Designing a nanobody against an SH3b domain-containing protein

How can a binder cover exposed hydrophobic side chains while accommodating the charges around them? This site on an SH3b domain-containing protein from Rhodobacterales poses that problem: its strands and loops mix phenylalanine, proline and methionine with glutamate and arginine.

The target sequence is: MKRLALVLLVWAAPAAATVEGWPALFDVARVAGNDTLNIRSGPGTGHAILGRIEPDARGIEVIEMSRDGRWGRVNVGEGTGWAALAFLDRRPGQWHGAIPPLAACFGTEPFWRLETGAAWRMQTPEGTLFEAPAPALIGSPSHRGHFAGAAIAGGTAWTLSVINRHCSDGMSARRYGFEALLLRADTEPQLWSGCCTLAE

The starting nanobody is: EVQLVESGGGVVQPGGSLRLSCAASGFTFSRYLMSWVRQAPGKGPEWVSRISPRRGTTYYADSVKGRFTISRDNSKNTLYLQMNSLRPEDTALYYCARWAPRKGFDISSSQGTLVTVSS

Predicted starting complex, target first:
Amino acid sequence: MKRLALVLLVWAAPAAATVEGWPALFDVARVAGNDTLNIRSGPGTGHAILGRIEPDARGIEVIEMSRDGRWGRVNVGEGTGWAALAFLDRRPGQWHGAIPPLAACFGTEPFWRLETGAAWRMQTPEGTLFEAPAPALIGSPSHRGHFAGAAIAGGTAWTLSVINRHCSDGMSARRYGFEALLLRADTEPQLWSGCCTLAE
Amino acid sequence: EVQLVESGGGVVQPGGSLRLSCAASGFTFSRYLMSWVRQAPGKGPEWVSRISPRRGTTYYADSVKGRFTISRDNSKNTLYLQMNSLRPEDTALYYCARWAPRKGFDISSSQGTLVTVSS
């Protein structure tokens, strides 16, 4: 009976605070009140300026990090660009066991927009279809990037599935980090596709 | 800056016709769903018609089907509404609107064009 007292090695992973998820919300920091944070056509100071972010701006959605980790992708107008992460502070608590708060999900074929804040407000080009209390989004135990929620409104069941992956709206060069699947479960069920954002 | 400028409104007798135009700038017009919305005196906004991007499908409110025709010319960044067989209940301020991916309809820069149908 030899060698049986040594095997309670607890492998503590580094604290979950080292796992950064994208997209995430940031606030502008360390920019003088009479200056702006540039949005550039590429990740680097040598790239053309496409737009600017105000020095006191908050809730800036950063889609992804550049390869060198110094630039963050942000949308501007109908396009996308890069802002220096040195001037952006990541809001705490994002991606720690939950999806960051979604602002909206939307699609283009058919055209639809679901506001996902305190209430679900469903819109189409013809008008508002429903408004209901927002359900909690539930994460998948087997995949960190999968979430879903469901609500009943106007006798119809609606299920929103949200997938953390690259998404295009098909209408612009904007970039999104969440894909959406919206199931409208009535007598003729429909599945609508789109993207989600953290900022409006 | 998104801009939408309506024109072509006026006073017309019942049964008459008008053609509205909407000049668009500040965005890639051909990529967006465009709509006509109207607001009669003392009433809320009423959706009239929409046209999908890139010469897509047209849709109409029941109150205007068969009388109104929406169209677009992507080379001129212009949206049109041909209104035939006009009725007094068509009297309203008419707006064009863009369906923005994140915002829904965007008419914030629109002033509208007034259509008055009366004898």

Residues are numbered sequentially along each chain, not by an antibody scheme. All structures and effects here are computational, so a model's prediction, rather than an assay, decides each outcome.

Initially, the binder's Leu33 and Trp99 lie against the target's Phe111 and Pro125, while its Pro101 and Arg102 meet target Phe106. Binder Thr28 and Tyr32 hydrogen-bond to target Glu78, and binder Arg50 forms a salt bridge with target Glu126. Each variant mutates the best binder so far, the working design, and is compared with it.

What happens on changing aspartate 106 to phenylalanine? Predicted affinity rises, and the mutation is kept. The aspartate has no stable partner, whereas the ring rests on target Pro125, a plausible nonpolar match. The pose also shifts: binder Arg102 gains a salt bridge to target Glu78, while binder Trp47 and Trp99 give up some packing.

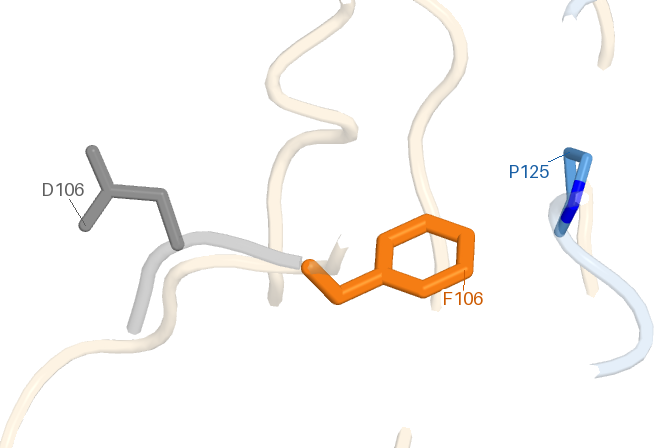
Aspartate 106 to phenylalanine near target Pro125, with the old binder laid onto the new pose, the old side chain gray, the new one orange and the target blue. Dashes in these pictures mark polar contacts in a single prediction; the description keeps to bonds found in a majority of the models.

What about tryptophan 99 to asparagine together with phenylalanine 106 to tryptophan? This variant is far less likely to bind, by the model, and is dropped. No reliable pose emerges. Both original rings touch target Pro125, and Trp99 also covers target Phe111 and Thr124, so lost hydrophobic packing is a reasonable guess, though neither mutation is tested alone.

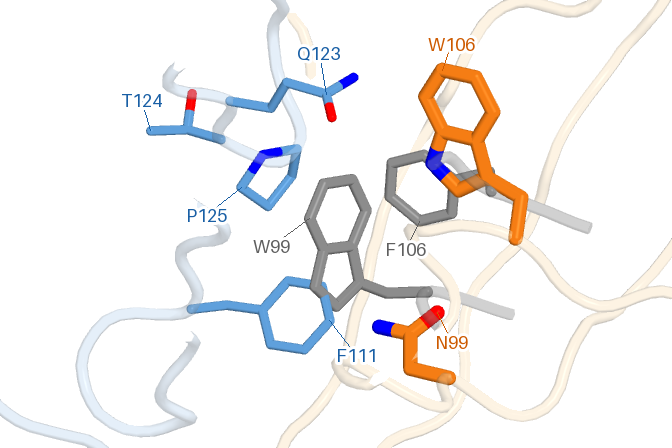
Tryptophan 99 to asparagine and phenylalanine 106 to tryptophan, with target Phe111, Gln123, Thr124 and Pro125.

How does arginine 31 to glutamate fare alongside tyrosine 32 to asparagine? The predicted effect is strongly negative, and the pair is discarded. The model cannot place this binder with confidence. Both original residues lie against target Met171, with Arg31 hydrogen-bonding to its backbone and Tyr32 to target Glu78. The replacements may sacrifice that fit while bringing a negative charge near Glu78.

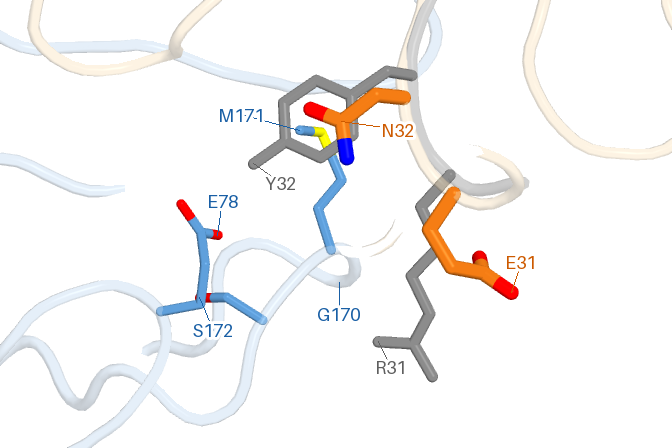
Arginine 31 to glutamate and tyrosine 32 to asparagine, with target Glu78, Gly170, Met171 and Ser172.

What follows from changing arginine 102 to lysine? Predicted affinity falls sharply, so arginine stays. It pairs with target Glu78, lies against target Phe106 and Arg174, and bonds through its backbone to target Arg113. Lysine yields no trustworthy pose, suggesting that the flat guanidinium group offers something that charge alone does not.

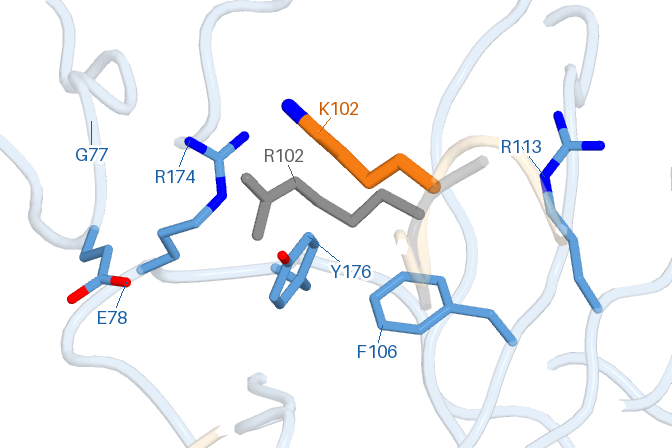
Arginine 102 to lysine among target Glu78, Phe106, Arg113 and Arg174.

Does threonine 28 to asparagine make a difference? It is predicted to improve binding and joins the working design. The threonine has by now lost its steady contacts, and asparagine only grazes target Met171. The benefit may be indirect: binder Phe27 and Arg98 now engage target Glu78, and binder Arg31 bonds to the backbone of target Gly170.

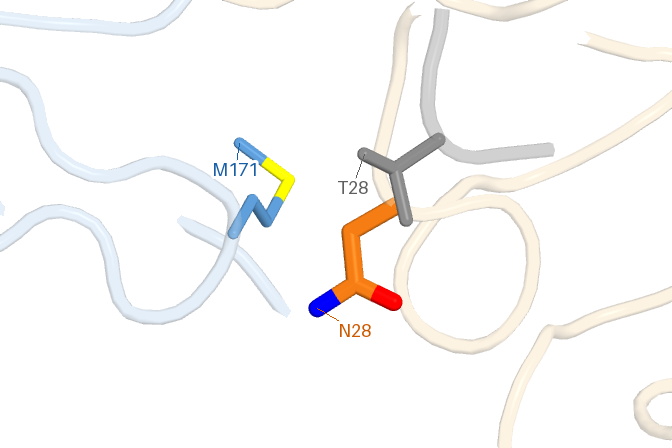
Threonine 28 to asparagine beside target Met171.

How does the design respond to changing arginine 102 to tyrosine? It is expected to be a weaker binder, and arginine remains. Tyrosine preserves the packing on target Phe106 and Arg174 and the backbone bond to Arg113. It also hydrogen-bonds to target Glu78 and removes a positive charge beside Arg174. These contacts do not explain the setback, although binder Pro53 does lose touch with target Glu109.

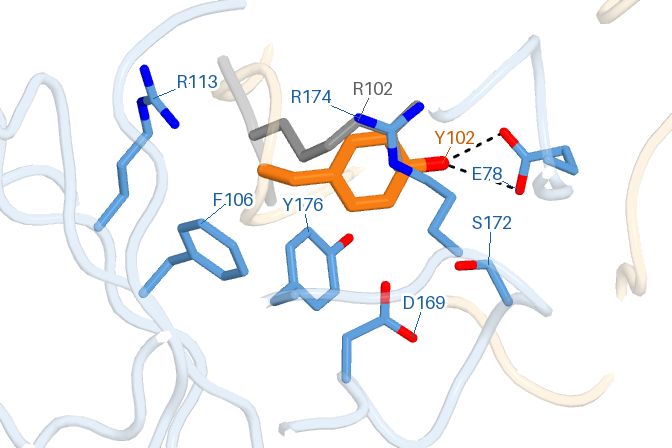
Arginine 102 to tyrosine among target Glu78, Phe106, Arg113 and Arg174.

What if serine 52 to tyrosine accompanies arginine 102 to tyrosine? The predicted effect is positive, and both are carried forward. Tyr52 reaches target Phe111, where serine has no lasting contact. Tyr102 makes the same contacts as in the previous variant and adds target Met171, while binder Pro101 gains target Phe111 and Arg113. Since Tyr102 alone is unfavorable, Tyr52 appears to tip the balance, perhaps through aromatic packing.

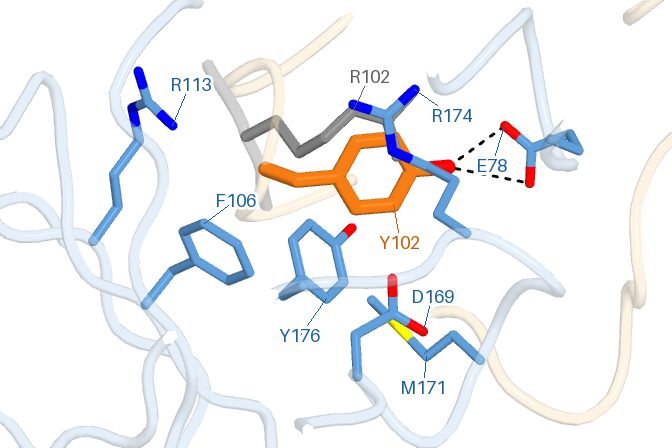
Arginine 102 to tyrosine in the paired variant, with target Glu78, Phe106, Arg113, Met171 and Arg174.

What comes of glycine 26 to alanine plus glycine 104 to asparagine? Predicted affinity is essentially unchanged, so both glycines stay. Position 26 skims target Glu78 either way. Asn104 brushes target Glu115 and Gln123 as well as the Arg113 that glycine approaches, but such glancing contacts apparently add little.

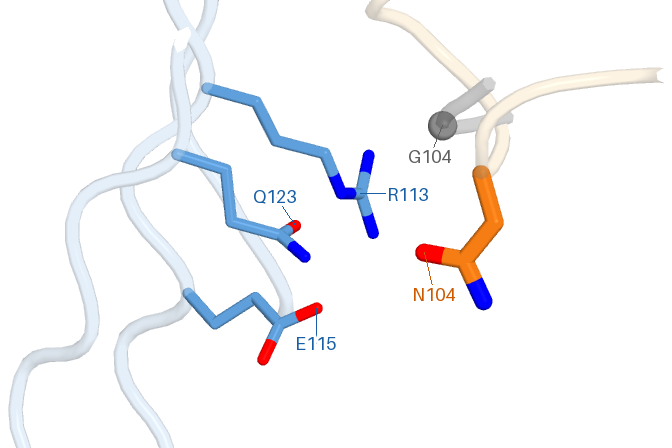
Glycine 104 to asparagine near target Arg113, Glu115 and Gln123.

What does proline 53 to asparagine do? It is predicted to impair binding and is set aside. Both residues lie against target Phe111. Proline's nonpolar ring may suit that aromatic neighbor better than an amide does, or its rigidity may hold the binder loop in shape.

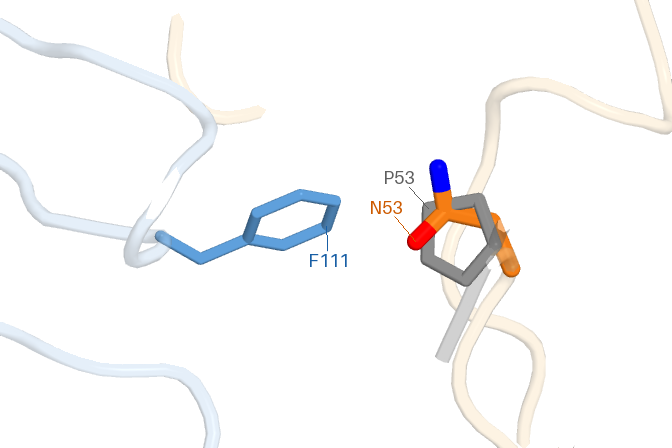
Proline 53 to asparagine beside target Phe111.

How about tyrosine 102 to methionine with glycine 104 to glutamine? The model finds this variant less likely to bind, and neither mutation is kept. Met102 retains target Phe106 and Arg113 but trades Glu78, Met171 and Arg174 for Tyr176 and Thr197. Gln104 finds no stable partner. The missing ring, the missing glycine or both could be responsible.

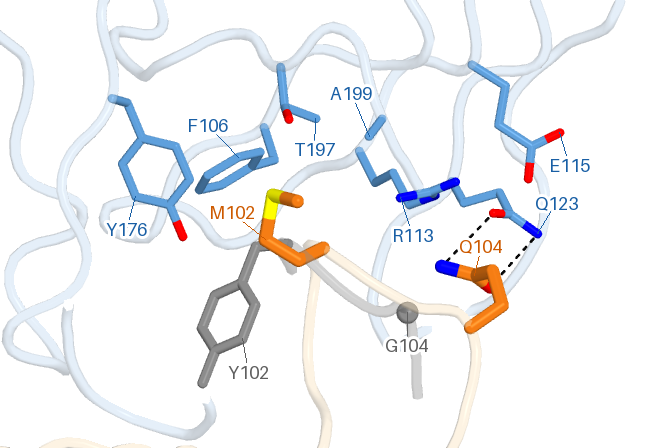
Tyrosine 102 to methionine and glycine 104 to glutamine, with target Phe106, Arg113, Tyr176 and Thr197.

Where does tryptophan 99 to leucine lead? Predicted affinity falls steeply, and tryptophan is retained. Its broad indole spans the target's Phe111, Trp112, Gln123, Thr124 and Pro125, whereas leucine reaches only Phe111. Although nearby binder residues pick up contacts, this position seems to need breadth as well as hydrophobicity.

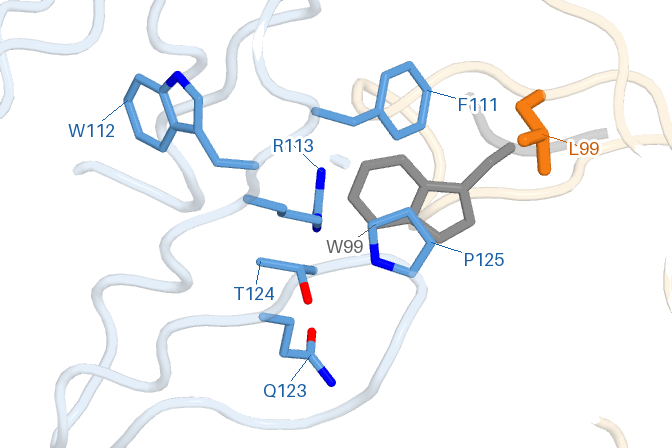
Tryptophan 99 to leucine against target Phe111, Trp112, Gln123, Thr124 and Pro125.

What is the effect of arginine 31 to lysine combined with phenylalanine 105 to lysine? This variant is expected to be a stronger binder and becomes the working design. Lys31 stays against target Met171 but lacks arginine's bond to Gly170, and neither residue at 105 holds a steady contact. Binder Pro101 gains target Thr108 while losing its bond to Arg113. The contacts offer no clear explanation, and neither mutation can be credited alone.

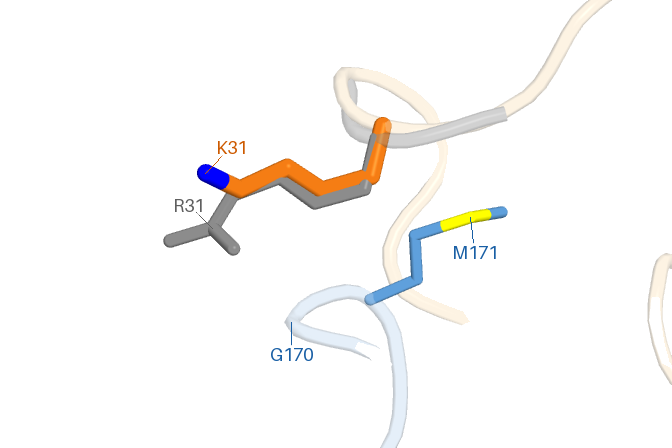
Arginine 31 to lysine beside target Gly170 and Met171.

Does changing glycine 26 to tyrosine matter? The predicted effect is neutral, and glycine stays. Even the large ring only skirts target Glu78, as glycine does, which suggests that this position lies at the fringe of the interface.

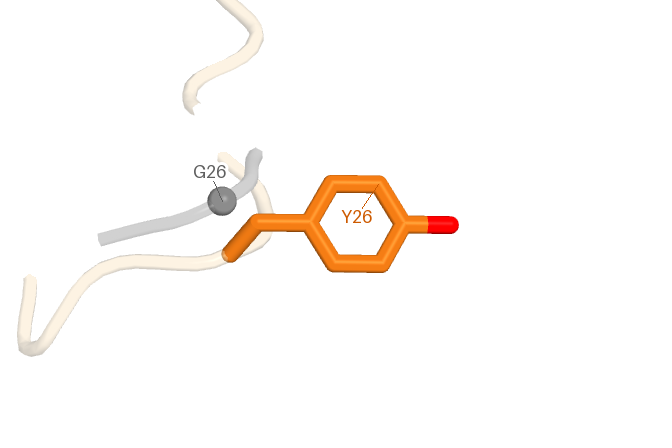
Glycine 26 to tyrosine, with no target residue close enough to draw.

How does asparagine 28 to phenylalanine turn out? Predicted affinity holds about level, so asparagine remains. The ring settles against target Ser172 in place of a faint contact with Met171. A small polar serine probably offers it little hydrophobic surface to bury.

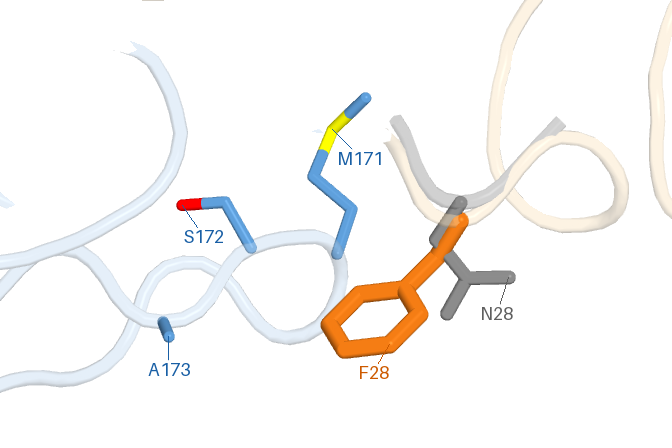
Asparagine 28 to phenylalanine near target Met171, Ser172 and Ala173.

What results from alanine 100 to valine? The variant is more likely to bind, by the model, and valine is adopted. Neither residue touches the target consistently, and binder Tyr102 loses its hydrogen bond to target Glu78, so the contacts do not account for the gain. The branched side chain might steady the loop between binder Trp99 and Pro101.

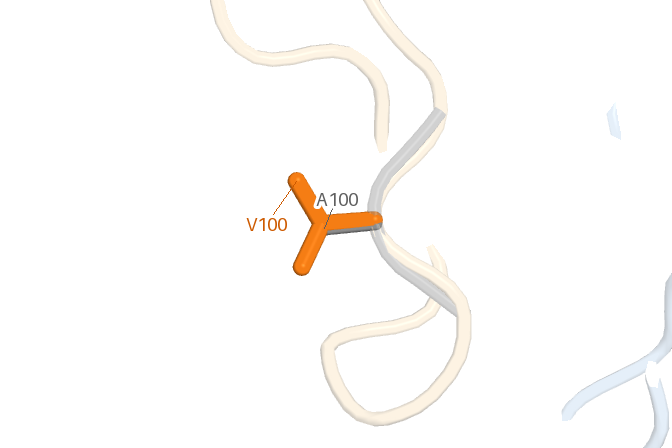
Alanine 100 to valine, with no target residue near enough to show.

What happens with glycine 104 to threonine? It is predicted to impair binding severely and is rejected. Glycine lightly touches target Arg113 and Gln123, and threonine only Arg113, while the contacts of binder Pro101 and Tyr102 rearrange. Asparagine is tolerated here in an earlier pair, so the trouble may be threonine's branching close to the backbone rather than size alone.

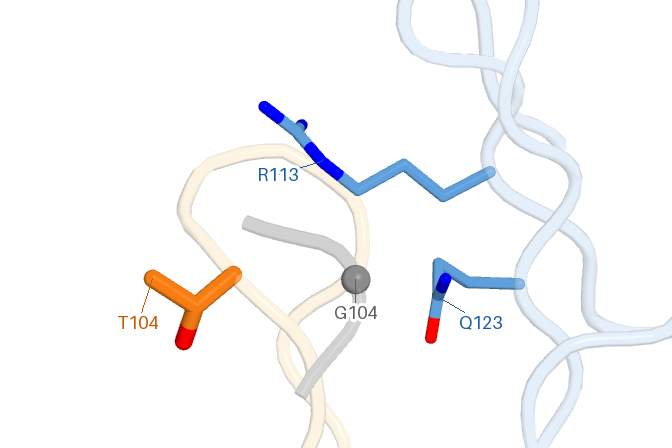
Glycine 104 to threonine near target Arg113 and Gln123.

The best design overall therefore carries Asn28, Lys31, Tyr52, Val100, Tyr102, Lys105 and Phe106. It is expected to be a far stronger binder than the starting nanobody, and its interface is modelled with confidence.

Its sequence is: EVQLVESGGGVVQPGGSLRLSCAASGFNFSKYLMSWVRQAPGKGPEWVSRIYPRRGTTYYADSVKGRFTISRDNSKNTLYLQMNSLRPEDTALYYCARWVPYKGKFISSSQGTLVTVSS

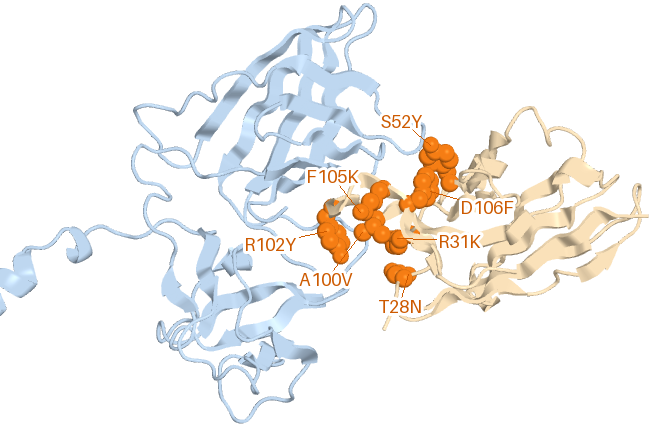
The whole final complex, with the target pale blue, the binder pale orange and side chains that differ from the start as orange spheres.

What, then, does this target want from a binder? The predictions favor broad nonpolar cover for its Phe111 and Pro125, supplied by tryptophan at binder position 99, aromatic rings at 52 and 106, leucine at 33 and proline at 53. Against the target's own Phe106, they favor binder Pro101 and a flat side chain at 102, either arginine or, in the company of Tyr52, tyrosine.

Around this core, the favored design pairs its Arg50, Arg54 and Arg98 with target Glu126, Glu109 and Glu78, respectively, and sets its Lys31 and Tyr32 against target Met171. Binder Asn28 and Val100 are preferred despite little direct contact. The predictions argue against shrinking binder Trp99, placing lysine at 102, asparagine at 53 or threonine at 104, and combining glutamate at 31 with asparagine at 32.